# A minibinder against a bacterial phosphoesterase

A phenylalanine on a short helix lies at the center of the site studied here, on a bacterial phosphoesterase. The binder was a 67-residue miniprotein. All structures were computed, and each verdict reflects a prediction about the interface rather than a measurement of affinity.

Target sequence: MRIAVLSDSHDHIANLHRAVQMANQHRAELLLHCGDLISSFMLPYLHAFQGPVHLVYGNNIGDQHLIATRCGAIFGNLHHHGCHHGTICLPALRIACHHYPAFARELACSGHFDLVCYGHDHLFHSEQIGDCLLVNPGELLGKDAAPTFALVDTEHKTVQRLAVGTQMLIDS

Starting design: MFSFYEKNGELFIVGKLGIPYTFEDLDSMIRSALRRSRDDPAAVDEMVAILRAEGYDEYAERLLRER

Predicted structure:
């Protein structure tokens, strides 16, 4: 399964918009956002993904009420887990997402998951722990490093770091 | 020209690029850009470009006045 892993967008519309376009172009089947999306006005850009989207809160939560009422409703493909973590159980794939690195590492070491994704520290990381891939996609904000996301292939156990350039919403 | 629709008690506005926002979202976009501009001087100009591309010129001008 091809999975797009995003995190730490921090209200950066252009970078999120471009990352979702790239995820669709790469034919990702699932998109994970590991927290710090922040404001509700970011949700339509995630909604443009051609498939299910799963997201969690980060340490910067935004308007919890608006996000909770819009995900799964007006933005029907958005599945918000309602806290800093979530699990996704597919027939042949067990996924955990946790915003915080220390908890994500514990989940990856547990033997219960095939993929664990996290964020928070804004640092791209890819590691195999036993049979589990542990992935931080970096940040879409682009403050501490170039904006990136990860494309994970769970069949081949590969992680590709994809850079997102600075781009105006209407400029391509 | 804007389209409007109501869903689950919220009034959504759709501009030229087709992205649905509420009036609360547009206000939040202004506040967010001003806050981000403390660390990123391009944040206001980027948001102004988005607002203008959608057709929210009065919101874009409000953001420029408040920068």
């Amino acid at each position: 399964m091809r999975i797009a892993v995003l995190s730490d967008s921090h209200d950066h519309i252009a970078n999120l918009h471009r990352a979702v376009q790239m995820a669709n172009q790469h034919r990702a089947e699932l998109l994970l956002h590991c927290g710090d999306l922040i404001s509700s006005f970011m949700l339509p850009y995630l909604h443009a993904f051609q498939g299910p989207v799963h997201l969690v809160y980060g340490n910067n939560i935004g308007d919890q009420h608006l996000i909770a009422t819009r995900c799964g409703a007006i933005f029907g493909n958005l599945h918000h887990h309602g806290c800093h973590h979530g699990t996704i159980c597919l027939p042949a794939l067990r996924i955990a997402c946790h915003h915080y690195p220390a908890f994500a590492r514990e989940l990856a070491c547990s033997g219960h998951f095939d993929l664990v994704c996290y964020g928070h520290d804004h640092l791209f990381h890819s590691e195999q722990i036993g049979d589990c891939l542990l992935v931080n996609p970096g940040e879409l904000l682009g403050k501490d490093a170039a904006p990136t996301f990860a494309l994970v292939d769970t069949e081949h156990k590969t992680v590709q770091r994809l850079a997102v350039g600075t781009q105006m919403l209407i400029d391509s | 020209m804007f389209s409007f629709y109501e869903k689950n008690g919220e009034l959504f506005i759709v501009g030229k690029l087709g992205i649905p926002y509420t009036f609360e979202d547009l206000d939040s976009m202004i506040r967010s850009a001003l806050r981000r501009s403390r660390d990123d001087p391009a944040a206001v100009d980027e948001m102004v470009a988005i607002l203008r591309a959608e057709g929210y010129d009065e919101y874009a001008e409000r953001l420029l006045r408040e920068r």

The phenylalanine, target F41, was surrounded by binder Y21, D25, S28, M29, S32 and M47. Two binder strands lay against target R70 and I74, a loop crossed target P44 and Y45, and the binder's second helix met target I13. Each variant was made from the best design so far and compared with it, and its mutations were dropped unless stated otherwise.

## The strands, the loop and the central phenylalanine

E10Q/F12H/L17N was predicted to be severely harmful, and no reliable complex was modelled. On the binder's second strand, E10 had formed a salt bridge with target R70, while F12 lay against target R70 and I74. Glutamine lacks the charge and histidine is more polar than phenylalanine, so both contacts may have suffered. Loop residue L17 had only grazed target L169 and I170.

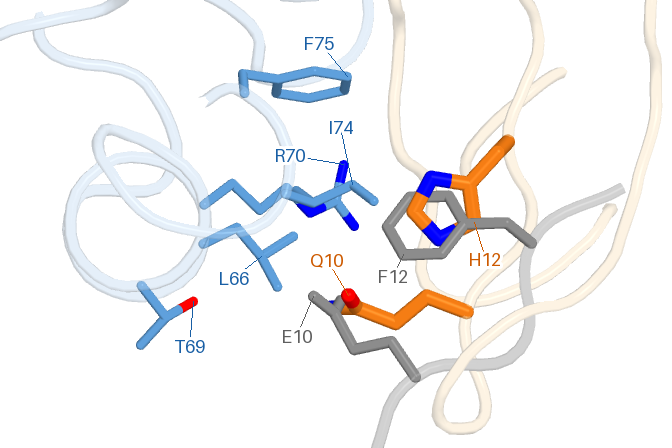
E10Q and F12H laid onto the earlier pose near target R70 and I74, with old side chains gray, new ones orange and target residues blue. Here and below, any dashes link polar atoms that lie close in one sampled model; a bond that most other predictions lack is treated as absent in the text.

For Y21H/M47G/A49Q, the prediction was harmful. Histidine at loop position 21 kept the hydrogen bond to target Y45 but lost the packing on target F41. In the second helix, glycine gave up the contacts of M47 with target I13 and F41, while position 49 remained peripheral. Binder T22 and D25 also lost hydrogen bonds to target R70 and S40. Thinner cover over F41 was a plausible cause, despite new contacts from binder M29 and E46.

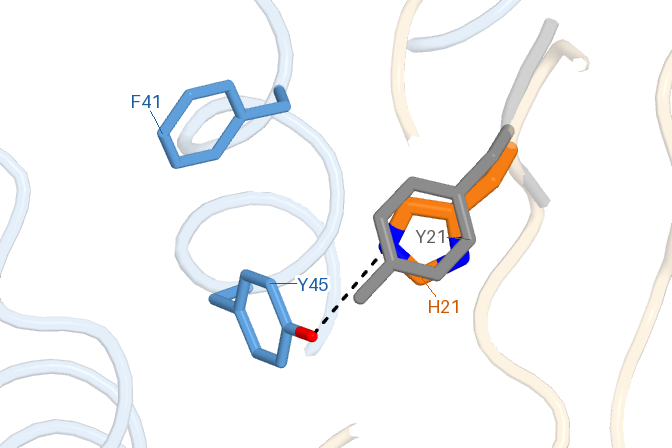
Y21H beside target F41 and Y45.

D25V/E46S/M47L was predicted to do severe harm, leaving the binder without a dependable placement. D25, in the first helix, had hydrogen-bonded to target S40, packed against F41 and paired with R70. Valine can make neither polar interaction, which made it the leading suspect, although the other mutations altered residues touching target M168, I13 and F41.

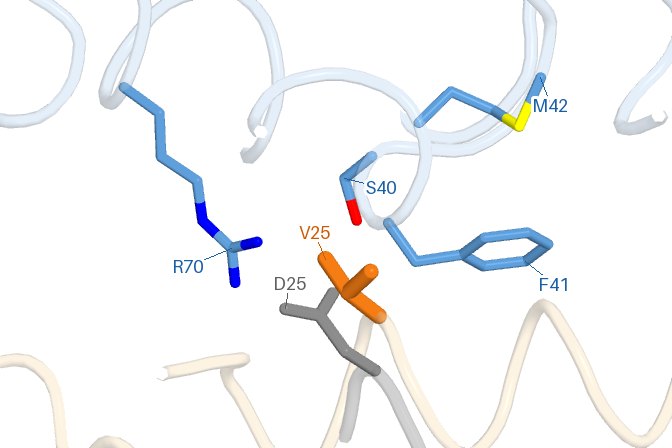
D25V laid onto the earlier pose among target S40, F41 and R70.

The pair I19D/A49P was also predicted to be very harmful and gave no trustworthy complex. Binder I19 had rested on target P44 and Y45, a largely nonpolar surface that offers little to a carboxylate. A49 had scarcely reached the target, but proline there could have distorted the second helix.

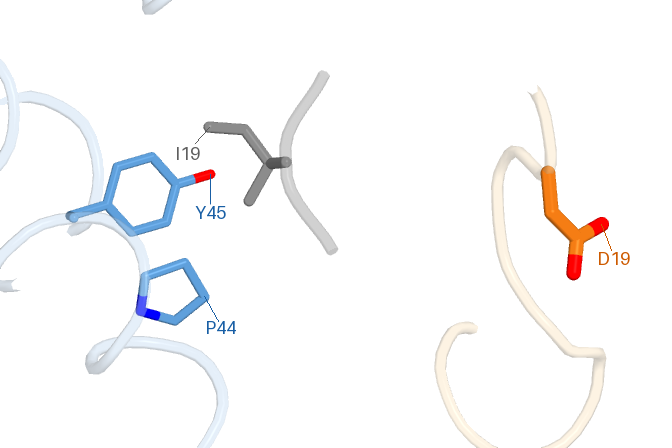
I19D laid onto the earlier pose beside target P44 and Y45.

Severe harm was predicted for E10I/K16P/L17E, whose position on the target could not be settled. Isoleucine removed the charge that binder E10 had offered target R70. K16 had made no consistent contact, but proline may have constrained its loop, and L17E put a charge near the nonpolar target residues L169 and I170.

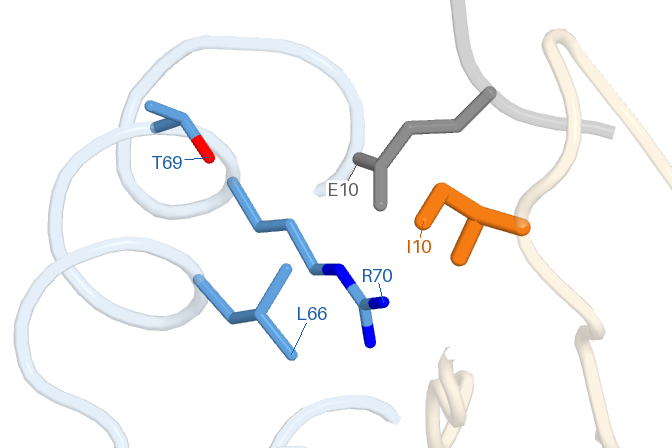
E10I laid onto the earlier pose near target L66, T69 and R70.

I19M/D25Q/R36H was predicted to be highly harmful, with no convincing binding arrangement. Methionine kept binder position 19 hydrophobic, and histidine replaced an arginine of the first helix that had lain against target H12. Glutamine at position 25 could still form hydrogen bonds, but it is longer than aspartate and cannot form a salt bridge with target R70, which may have been decisive.

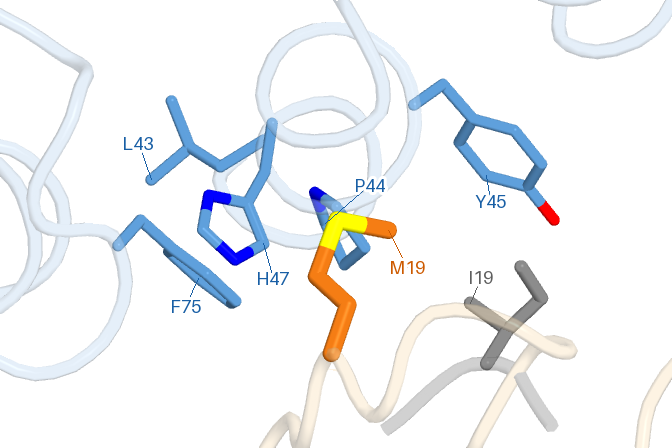
I19M laid onto the earlier pose near target P44, Y45 and F75.

## The rim and the second helix

K7E/L17R/F23Y was predicted to be helpful and became the best design so far. On the first strand, E7 kept the lysine's packing against target I74 and added a hydrogen bond to that residue's backbone. In the loop, R17 reached the backbone of target I170, which leucine had only brushed. Y23 made no regular contact, and binder A53 lost touch with I170. Long polar side chains can reach exposed backbone at a rim, but no single mutation could be credited.

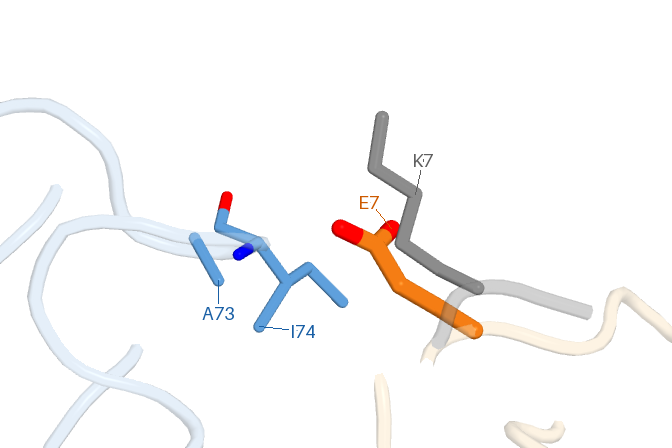
K7E beside target A73 and I74.

E7K/R17L/L51F, which reversed two of those mutations, was predicted to be harmless but brought no gain. Both backbone hydrogen bonds disappeared. Binder K7 still lay against target I74, L17 packed on target L169, and F51 in the second helix had no lasting contact. Binder E24 also came near the like-charged target D63. The two hydrogen bonds therefore seemed dispensable, at least with Y23 and F51 present.

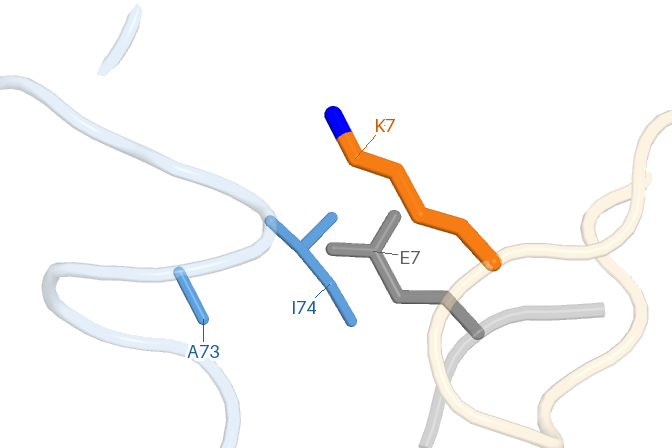
E7K beside target A73 and I74.

R17L/I50Y was predicted to be harmful. Binder L17 again exchanged the backbone hydrogen bond for packing on target L169. In the second helix, I50 had rested on target I13, and tyrosine extended to A14 and L169, hydrogen-bonding to the A14 backbone. Because R17L had been tolerated in the preceding variant, the tyrosine was the likelier cause, although its added contacts did not explain the loss.

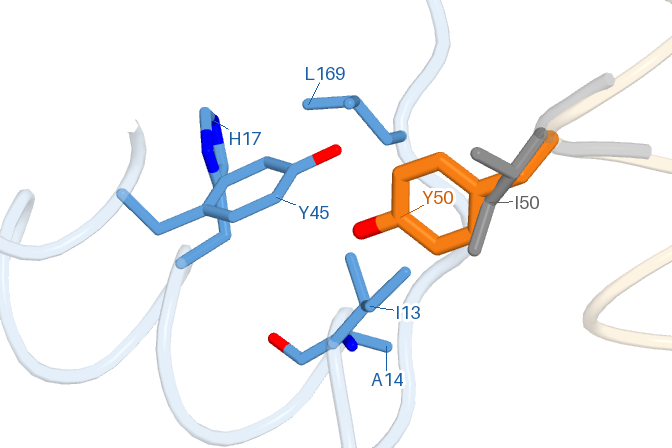
I50Y among target I13, A14 and L169.

With Y5A/M29K, the predicted harm was severe, and no credible complex emerged. Alanine removed the first-strand ring that had covered target I74. Lysine put a charge where binder M29, in the first helix, had packed against target F41. Either loss of hydrophobic contact could have been responsible.

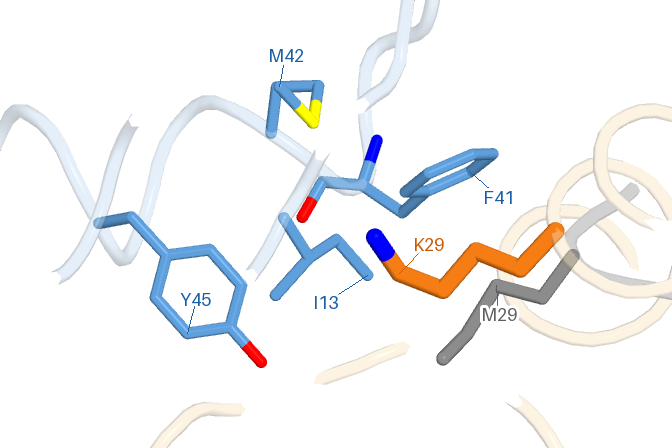
M29K laid onto the earlier pose near target I13, F41 and Y45.

E10Y/I50W was likewise predicted to be harmful, though less so. Binder Y10 traded the salt bridge with target R70 for a hydrogen bond to H65 and packing on L66. W50 spread from target I13 across A14, H17, Y45 and M168, and hydrogen-bonded to Y45. A wider footprint again brought no benefit, perhaps because the ring was too bulky or because the salt bridge was worth more.

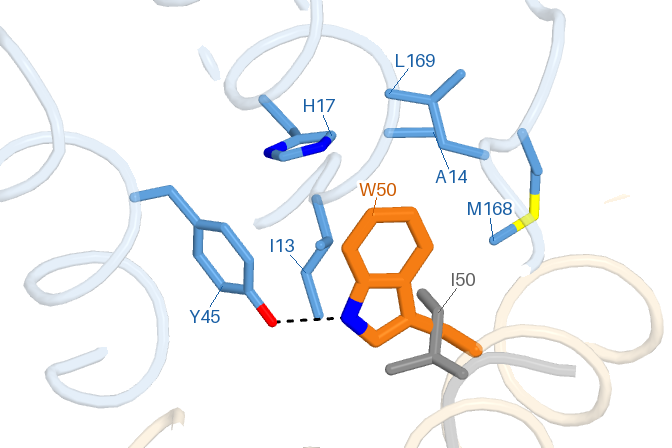
I50W among target I13, A14, H17, Y45 and M168.

## The first helix and its approach

T22F/E46T was predicted to be very harmful and could not be placed with confidence. Binder T22, just before the first helix, had only light contact with target R70 in the best design so far. A phenyl ring there might have crowded the neighboring salt bridges. E46T also shortened a side chain that had lain against target M168.

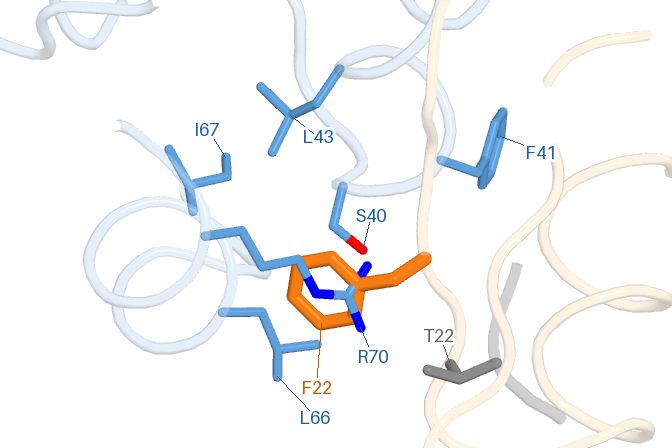
T22F laid onto the earlier pose near target S40, F41 and R70.

For I19M/R36N, too, the prediction was severe harm, although a complex was still modelled. Binder M19 packed against target P44 and Y45 as isoleucine had. N36 lost the arginine's contact with target H12 and instead hydrogen-bonded to the backbone of target H10. Arginine's long, flat-ended side chain may suit a histidine ring better, but these modest changes did not account for so large a decline.

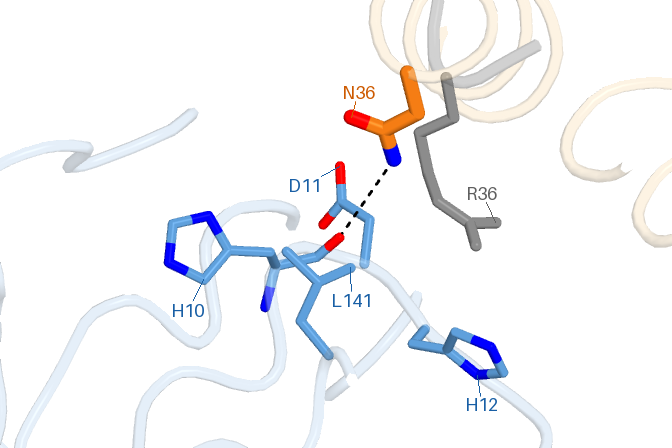
R36N near target H10, D11 and H12.

T22Q/D25L/S32H was predicted to be strongly harmful, and the binder moved to a different pose. Binder D25 had engaged target S40, F41 and R70, while S32, further along the helix, had packed on F41 and hydrogen-bonded to target D11. Now Q22 and L25 met target H85, L25 also touched L107, and H32 bonded to E106. Losing the small polar residues around F41 probably removed what had held the helix in register.

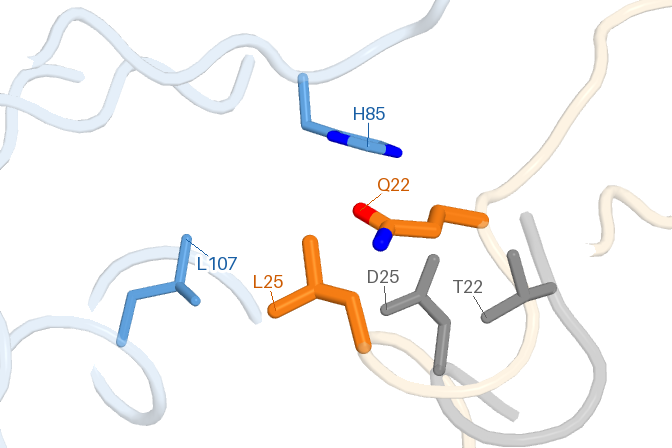
D25L and T22Q near target H85 and L107, with the old binder laid onto the new pose.

P20M/S32N/A49Y was predicted to be harmful. Binder P20 had sat among target P44, I74 and F75, whereas methionine touched only I74. N32 preserved the contacts with target D11 and F41, and Y49 stayed clear of the target. Binder Y21 shifted its hydrogen bond from target Y45 to the F41 backbone, while D25 and R36 lost their packing on F41 and H12. Proline's rigid ring may have helped to set the loop's shape.

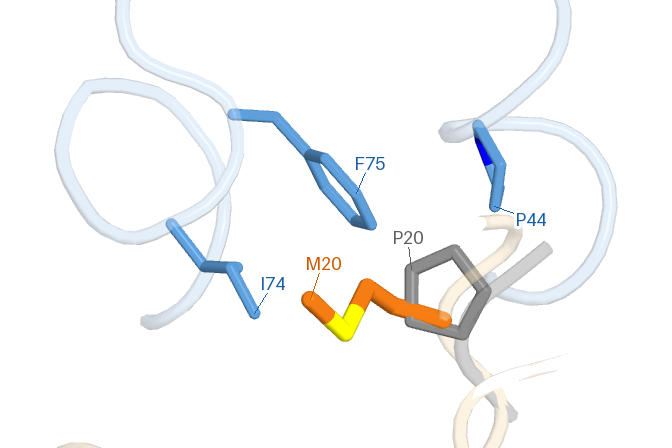
P20M beside target P44, I74 and F75.

## The aromatic contacts and the first strand

Y21E/R36S was predicted to cause severe harm and yielded no reliable placement. Glutamate replaced the binder ring that had packed on target F41 and hydrogen-bonded to Y45, bringing a charge to an aromatic surface. Serine was probably too short to reproduce the contact of R36 with target H12.

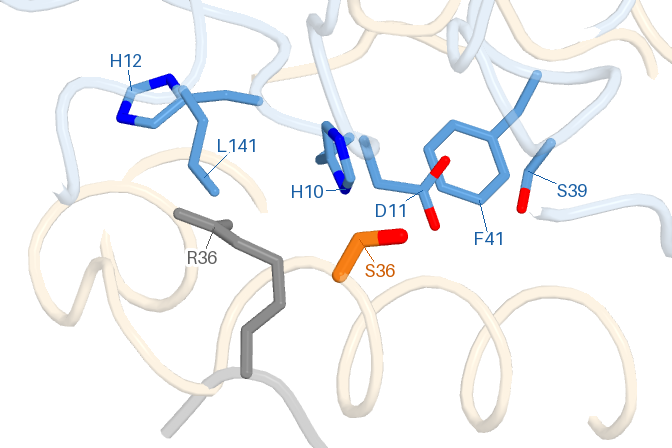
R36S laid onto the earlier pose near target H10, D11 and H12.

R17Q/Y21F was predicted to be harmless, performing about as well as the best design so far without replacing it. Binder Q17 lost the hydrogen bond to the backbone of target I170. F21 could not hydrogen-bond to target Y45 but packed against both it and F41. Since histidine had kept that bond and fared worse, albeit with other mutations, a hydrophobic ring appeared to matter more here than the hydroxyl.

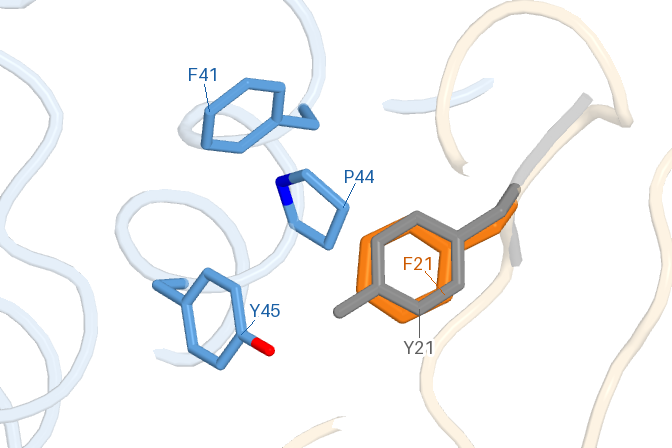
Y21F beside target F41, P44 and Y45.

S3T/F4Y was predicted to be helpful and was carried forward. Neither first-strand position made a persistent target contact before or after, so the contacts did not explain the gain. Threonine favors strands and tyrosine is more polar than phenylalanine, so an effect on the binder's own fold was conceivable.

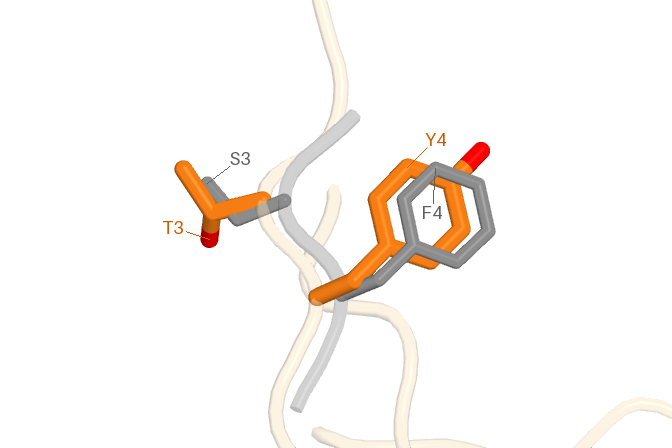
S3T and F4Y, with no target residue close enough to be drawn.

## What the target asks of a binder

The best design overall carried S3T/F4Y/K7E/L17R/F23Y and was predicted to be much better than the start, with a confidently modelled interface.

Final design: MFTYYEENGELFIVGKRGIPYTYEDLDSMIRSALRRSRDDPAAVDEMVAILRAEGYDEYAERLLRER

The original contacts were largely retained. Binder E7 packed on target I74 without its earlier hydrogen bond, and R17 now bonded to the backbone of target L169 and S172. Binder R35 formed a salt bridge with target D11, while E24 lay near the like-charged D63.

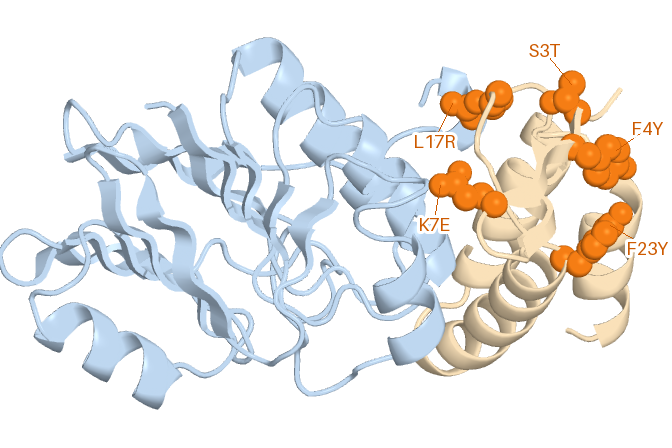
The final complex, with the target pale blue, the binder pale orange and side chains that differ from the start shown as orange spheres.

Because every variant combined mutations, the preferences of individual positions remained inferences. The predictions favored covering target F41 and I13 with hydrophobic binder residues: tyrosine or phenylalanine at 21, methionine at 29 and 47, and a compact isoleucine at 50. They favored I19 and P20 over target P44, Y45 and F75, and aromatic rings at binder positions 5 and 12 against target I74. Around this core, they favored acidic E10 and D25 facing target R70, small polar residues at 22 and 32, and arginine at 36 beside target H12. Binder positions 7 and 17 tolerated varied chemistry.

The changes to avoid, by the same predictions, were removing either acid from target R70, placing charges on the hydrophobic patch around F41, shortening binder R36, and introducing large rings at positions 22 or 50, even where a ring reached more of the target.